Client: The target is an HTH merR-type domain-containing protein from Streptococcus, possibly just one domain of it, and the binder is a 67-residue minibinder. Where do they meet?

Target sequence: MKTGQVMQQFGIKRDTLRFYTEQELLQPQLIDGNYYWNEEEINNLENILGLRQLGLSVKAIIRIKELHNTKCGSLEQLKENKQVILDEIADREKQILLLQEQKENLENLLQQIEEKLQNL

Starting binder: MNPLIFILLYYWFGFSEEDAKALAKEILEKMDLDEETREILRKVIASPSSEFERIVQEARRVLRKYQ

A model of the two together, with the target as the first chain:
Amino acid sequence: MKTGQVMQQFGIKRDTLRFYTEQELLQPQLIDGNYYWNEEEINNLENILGLRQLGLSVKAIIRIKELHNTKCGSLEQLKENKQVILDEIADREKQILLLQEQKENLENLLQQIEEKLQNL
Amino acid sequence: MNPLIFILLYYWFGFSEEDAKALAKEILEKMDLDEETREILRKVIASPSSEFERIVQEARRVLRKYQ
């Protein structure tokens, strides 16, 4: 498949596919100035998109793929992936607190706007 | 989210085929799923190791419908 076909089939932007290729998560074949995606790379893309849908960061996906390639089937793979998931959970907890703070800031701003509109 | 994603990705985390079968059984018991998804999960549970890669490819085809 050519990159344009991949973009259409998966609803994914060119910049996103370029970023995954730069991170070495994907390795499409370069032929005559064009990237071609074989079945193996399409399967890898699907795995990455699945991991993203689970809520994993690209940083975590890079580590998970590295462990799969170097430590496949080992207890160390599971132990290190446990730490990857723990770090991802902690990061999401920080994001939740940040979003709660942002919501409160917007609620305060809304109150100020409403007060101004009432005094016009 | 379609639960077949977990079956597809289990090997990347270091889980075994037996772990994937146990997860598929739990998903079937606890989730209300369409028949196509349920059939793949039944195949995961029932099939020998020699068929597992083929079943993963079937799961990919089903997941593509939800993209």
């Amino acid at each position: 498949m050519k990159t344009g076909q991949v973009m259409q089939q998966f609803g994914i932007k060119r910049d996103t596919l370029r970023f995954y290729t730069e991170q070495e998560l994907l390795q499409p074949q370069l032929i005559d100035g064009n990237y071609y995606w074989n079945e193996e790379e399409i399967n890898n893309l699907e795995n990455i998109l699945g991991l993203r849908q689970l809520g994993l960061s690209v940083k975590a996906i890079i580590r998970i793929k590295e462990l799969h390639n170097t430590k496949c089937g080992s207890l160390e793979q599971l132990k290190e992936n446990k730490q990857v998931i723990l770090d991802e959970i902690a990061d999401r907890e920080k994001q939740i607190l940040l979003l709660q703070e942002q919501k409160e800031n917007l609620e305060n701003l809304l109150q100020q706007i409403e007060e101004k509109l009432q005094n016009l | 989210m379609n639960p077949l994603i977990f079956i597809l990705l289990y090997y990347w985390f270091g889980f075994s085929e037996e772990d994937a079968k146990a997860l598929a059984k739990e998903i079937l018991e606890k989730m209300d799923l369409d028949e196509e998804t349920r059939e793949i999960l039944r195949k995961v549970i029932a099939s020998p190791s020699s068929e597992f890669e083929r079943i993963v490819q079937e799961a990919r085809r089903v997941l593509r419908k939800y993209q």

Consultant: The site is helical. The binder's first helix lies against target Leu51, Leu54 and Ile64, while its fourth helix faces the target's polar Asn43, Glu46 and Asn47. All structures and binding effects here come from computation, not measurement.

Client: In the first round, what does Gly14His do to the interaction?

Consultant: It is predicted to loosen it greatly. Binder Gly14, in the loop after the first helix, only grazes target Gln77, Leu78 and Asn81. The histidine variant cannot be placed reliably, so contacts don't explain the loss.

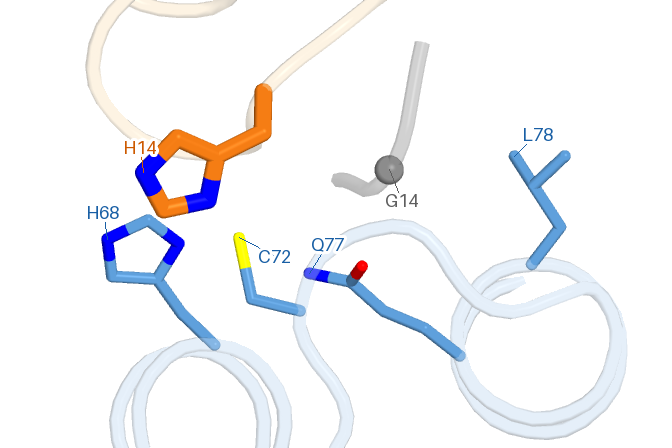
Gly14His laid onto the earlier design's pose, with the old residue gray, the new one orange, and target His68, Cys72, Gln77 and Leu78 blue. Dashes in these pictures mark polar contacts in a single prediction; the text follows the consensus of the predictions, so the two can differ.

Client: How does Gly14Arg affect the favourability of binding?

Consultant: Predicted favourability goes down sharply. Glycine's light contact gives way to an uncertain binding arrangement. Arginine may suit this loop poorly, but the cause is unclear.

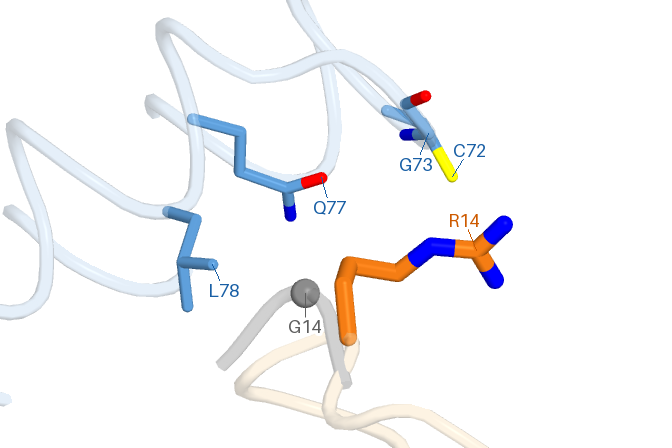
Gly14Arg with target Cys72, Gly73, Gln77 and Leu78.

Client: Does Phe13Ala give the target a stronger partner than the running best?

Consultant: No, a far weaker one is predicted. Phe13, on the binder's first helix, rests against target Leu51, Ile64 and Asn81, with a backbone hydrogen bond to that asparagine. Alanine yields no convincing complex, suggesting that the ring fills a largely hydrophobic patch a methyl group cannot.

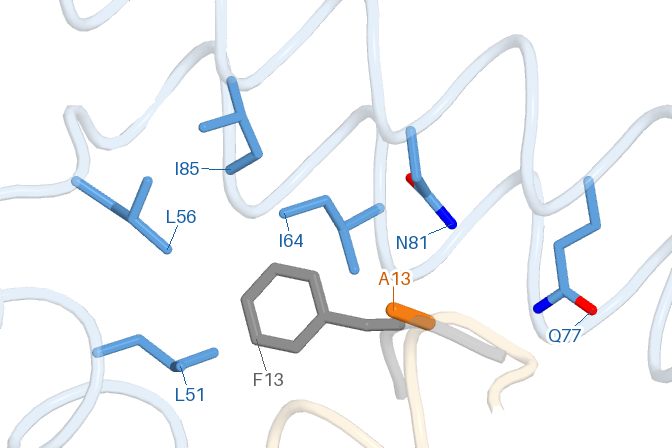
Phe13Ala with target Leu51, Ile64, Asn81 and Ile85.

Client: How would binding shift with Arg64His?

Consultant: It is expected to weaken. Arg64, on the binder's fourth helix, forms a salt bridge with target Glu46. The variant's placement is uncertain, but histidine, shorter and mostly neutral, probably cannot keep that pairing.

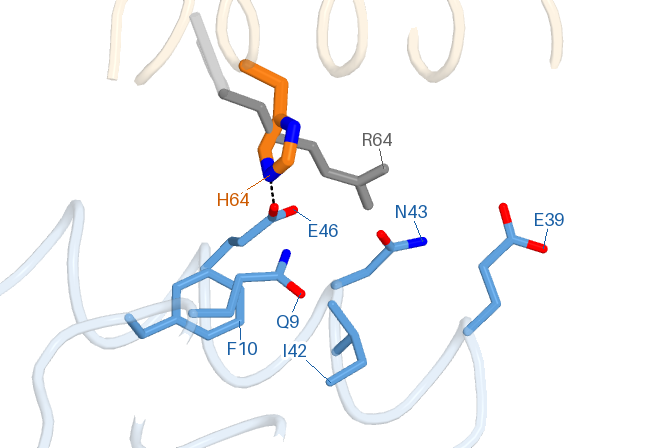
Arg64His with target Ile42, Asn43 and Glu46.

Client: Is Leu9Glu expected to keep, gain or lose binding?

Consultant: It is expected to lose binding. Binder Leu9, on the first helix, sits against target Asn47, Gly50 and Leu51. Glutamate leaves no dependable pose, plausibly because burying a charge there is costly.

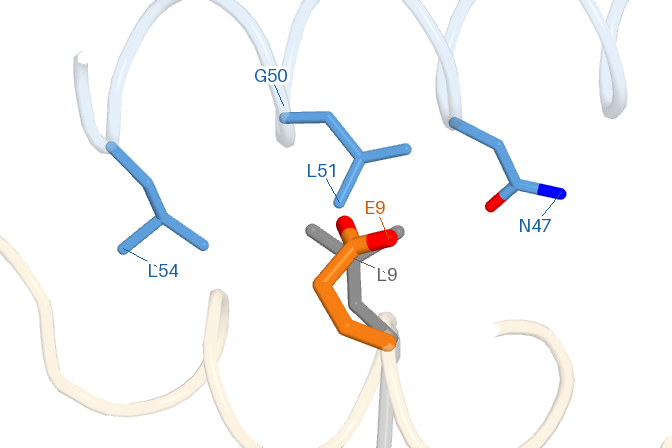
Leu9Glu with target Asn47, Gly50, Leu51 and Leu54.

Client: What does Arg60Met do to the interaction?

Consultant: It loosens the modelled interaction, so the start remains the running best. From the fourth helix, binder Arg60 forms a salt bridge with target Glu46 and hydrogen-bonds to target Asn47 and the Asn43 backbone. Methionine lacks the charge and the donors, which may be why no clear arrangement emerges.

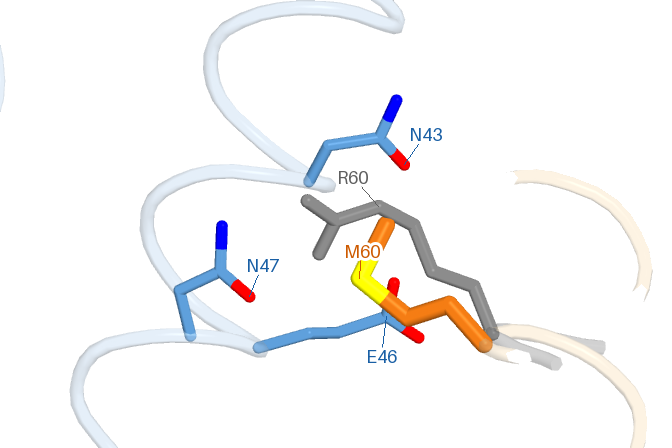
Arg60Met with target Asn43, Glu46 and Asn47.

Client: How does Leu8Ile affect the favourability of binding?

Consultant: Computed favourability goes up greatly, making this the running best. On the binder's first helix, Leu8 only brushes target Asn47, whereas Ile8 rests on target Glu46. Binder Tyr11 gains a hydrogen bond to target Asn47, and binder Gln57 now touches target Glu39 and hydrogen-bonds to target Asn43. Isoleucine branches closer to the backbone, which may seat both helices better.

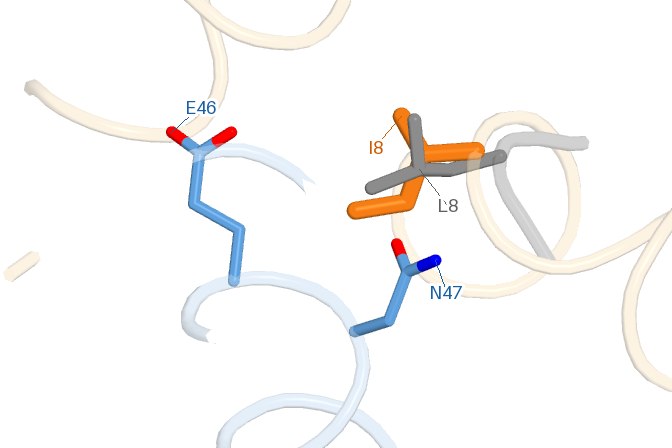
Leu8Ile with target Glu46 and Asn47.

Client: With Ile8 carried forward, does Arg60His make a stronger partner?

Consultant: No, a much weaker one in the prediction. Binder His60 still touches target Asn43 and bonds to target Asn47, but loses the salt bridge to Glu46 and the bond to the Asn43 backbone. Binder Tyr11 also loses its bonds to target Asn47 and Gln77, and binder Ile5 leaves target Gln53. Arginine's reach and charge both seem to matter.

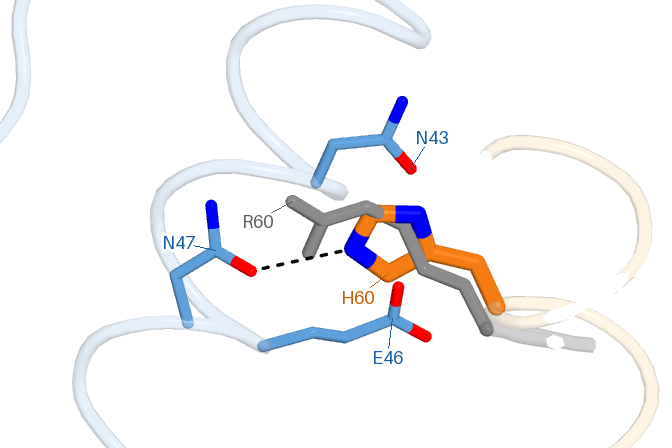
Arg60His with target Asn43, Glu46 and Asn47.

Client: How would binding shift with Arg60Leu?

Consultant: It is predicted to weaken severely, with no trustworthy pose. A leucine side chain can make none of arginine's polar links to target Asn43, Glu46 and Asn47, which is the likely cause.

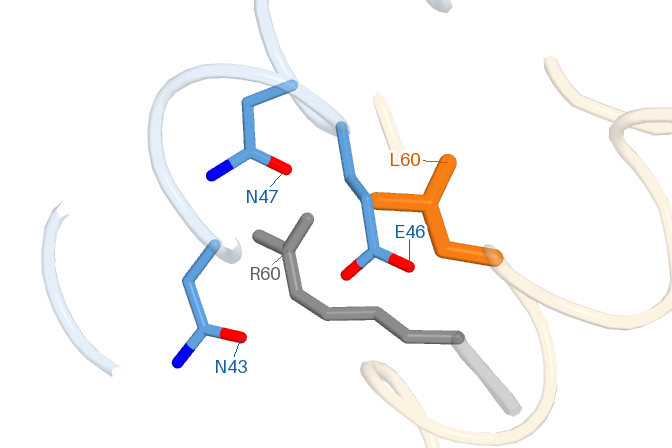
Arg60Leu with target Asn43, Glu46 and Asn47.

Client: Would Phe13His together with Arg60Leu keep, gain or lose binding?

Consultant: The expected result is a heavy loss. The pair makes the ring facing target Leu51 and Ile64 more polar and removes the salt bridge to target Glu46, and the complex is left unresolved. Arg60Leu is very damaging alone, so this round cannot tell us what histidine costs.

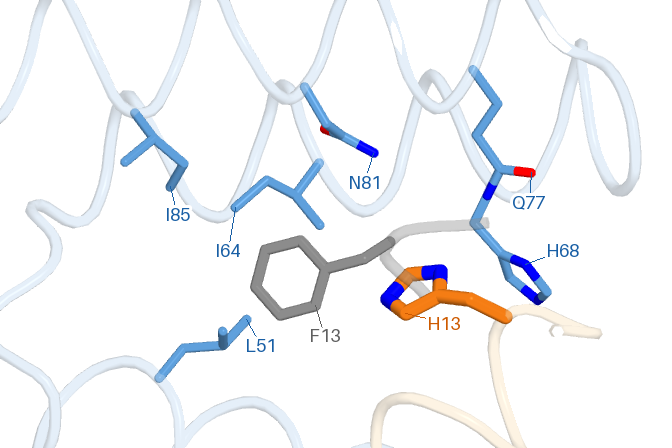
Phe13His, with the variant laid onto the earlier design's pose, beside target Leu51, Ile64 and Asn81.

Client: What do Tyr11Glu and Arg61Tyr together do to the interaction?

Consultant: They are predicted to tighten it, and both join the running best. On the binder's first helix, Glu11 keeps tyrosine's hydrogen bond to target Asn47, but trades packing against target His68 and a backbone bond to target Gln77 for a backbone bond to His68. On the fourth helix, Tyr61 hydrogen-bonds to target Glu39, where Arg61 has no lasting contact.

Binder Asn2, Leu4 and Ile8 also gain contacts with target Gln53, Glu46 and Asn47 respectively, while binder Ile5 leaves target Gly50 and Gln53, and binder Phe6 leaves target Leu54. Neither change can take the credit alone.

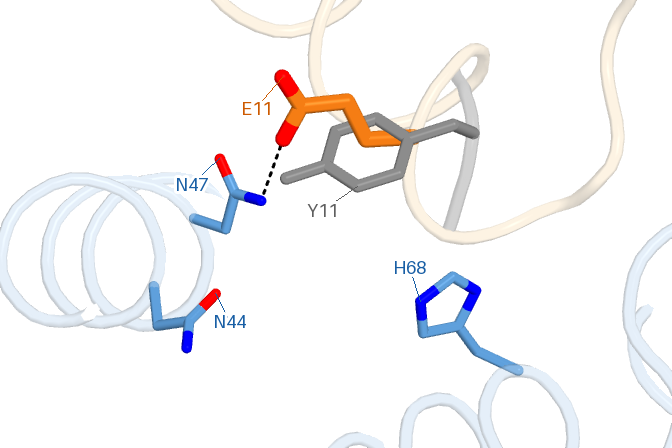
Tyr11Glu with target Asn44, Asn47 and His68.

Client: How does Gln67Leu affect the favourability of binding?

Consultant: It goes up in the prediction, and the change is carried forward. At the binder's tail, Gln67 touches target Glu46 and hydrogen-bonds to its backbone. Leu67 gives up that bond but lies against both Glu46 and target Leu49. The added hydrophobic contact seems worth more than the bond.

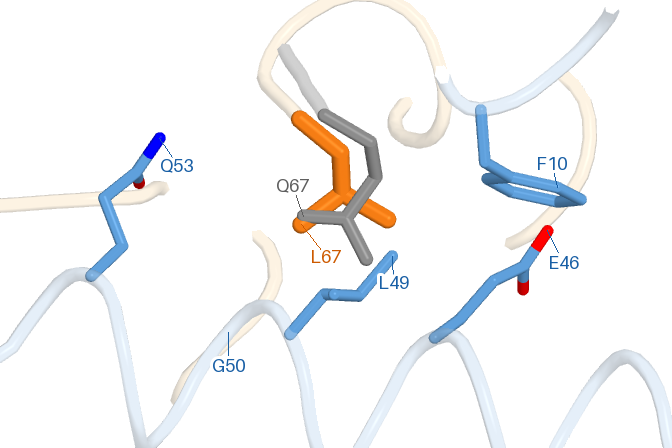
Gln67Leu with target Phe10, Glu46 and Leu49.

Client: Does Trp12Leu give the target a stronger partner?

Consultant: No, a weaker one is predicted. Trp12, on the binder's first helix, spreads across target Asn44, Asn47, Ile48, Leu51, Ile64, Lys65 and His68. Leucine retains only Asn47, His68 and the backbone bond to target Gln77. Binder Leu4 also leaves target Glu46, and binder Phe13 loses its bond to target Asn81. Leucine is hydrophobic but apparently too small to span this surface.

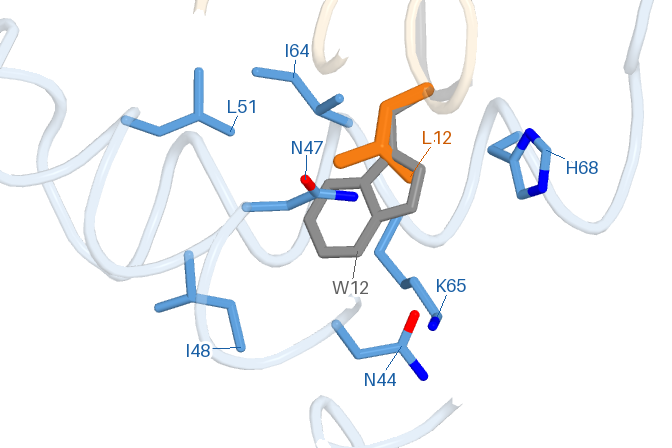
Trp12Leu with target Asn47, Ile48, Leu51, Ile64 and His68.

Client: How would binding shift with Glu11Tyr and Leu67Gln together?

Consultant: It is expected to weaken. Binder Tyr11 keeps the bond to target Asn47 and resumes its earlier contacts with target His68 and Gln77. Binder Gln67 touches target Phe10 instead of Glu46 and Leu49. Binder Met1 and Ile5 gain contacts around target Gln53, but binder Asn2, Leu4 and Ile8 lose their recent gains. Losing Leu67 probably contributes, given its effect alone, while the share of position 11 is unknown.

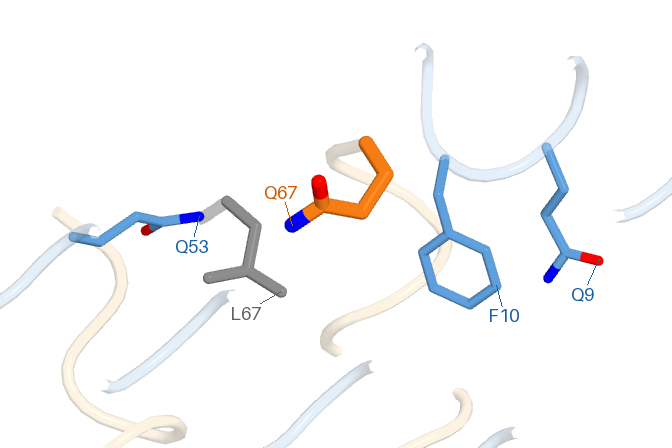
Leu67Gln, with the old binder laid onto the new pose, beside target Gln9, Phe10 and Gln53.

Client: Is Leu67Ala expected to keep, gain or lose binding?

Consultant: It is expected to lose a great deal. Binder Ala67 still touches target Glu46 but no longer reaches target Leu49, and binder Tyr66 loses a backbone hydrogen bond to target Gln53. This suggests that leucine's nonpolar bulk holds the tail in place.

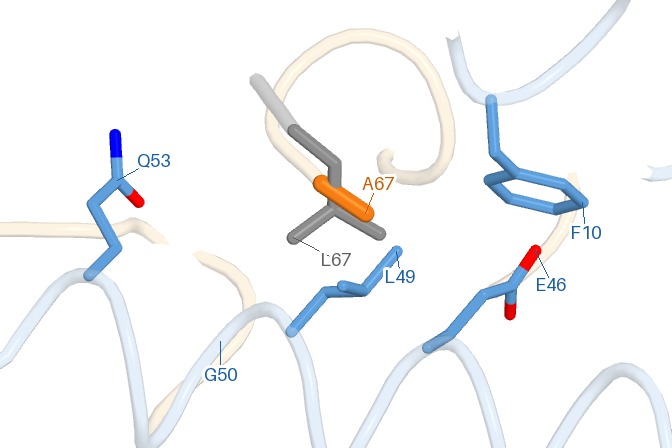
Leu67Ala with target Glu46, Leu49 and Gln53.

Client: What does Gly14Gln do to the interaction?

Consultant: Nothing notable. The predicted interaction holds, and the running best keeps glycine. Where glycine skims target Gln77 and Leu78, binder Gln14 meets target Ser74 and hydrogen-bonds to Gln77. However, binder Trp12 and Phe13 lose their backbone bonds to target Gln77 and Asn81, and binder Phe15 leaves target Leu78. The gains and losses appear to cancel.

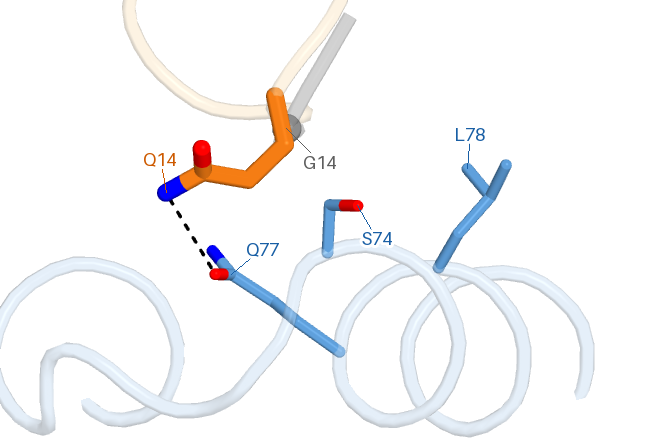
Gly14Gln with target Ser74, Gln77 and Leu78.

Client: Which design comes out best overall?

Consultant: The one carrying Leu8Ile, Tyr11Glu, Arg61Tyr and Gln67Leu. It is predicted to bind far better than the start, with a confidently modelled interface.

Final binder: MNPLIFIILYEWFGFSEEDAKALAKEILEKMDLDEETREILRKVIASPSSEFERIVQEARYVLRKYL

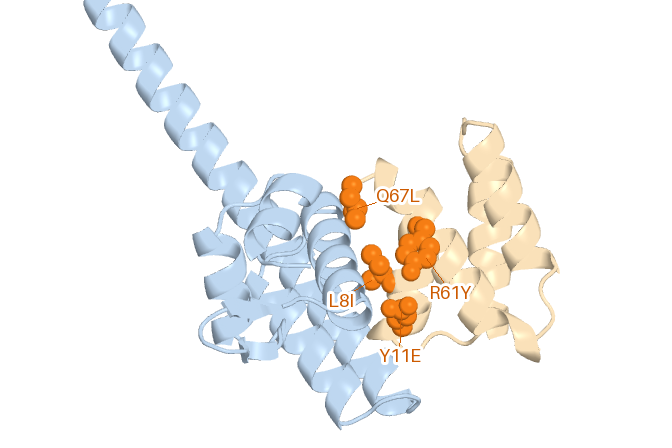
The whole final complex, with the target pale blue, the binder pale orange, and side chains that differ from the start as orange spheres.

Client: What does this target want from a binder?

Consultant: The predictions favour large aromatic side chains at binder positions 12 and 13, with tryptophan and phenylalanine covering target Leu51 and Ile64. They also favour arginines at binder positions 60 and 64, both pairing with target Glu46, and Arg60 bonding to target Asn43 and Asn47 as well.

Around that core, they favour isoleucine at binder position 8, which in the final design lies against target Asn47, Gly50 and Leu51, and leucine at 67 to reach target Leu49. Binder Glu11 and Tyr61, hydrogen-bonding to target Asn47 and Glu39, are supported only as a pair.

They argue against shrinking binder residues 12, 13 or 67, giving up either arginine's charge and reach, or placing glutamate at 9. At binder position 14, glycine and glutamine fare about equally, while histidine and arginine, tried only in the starting design, are best avoided.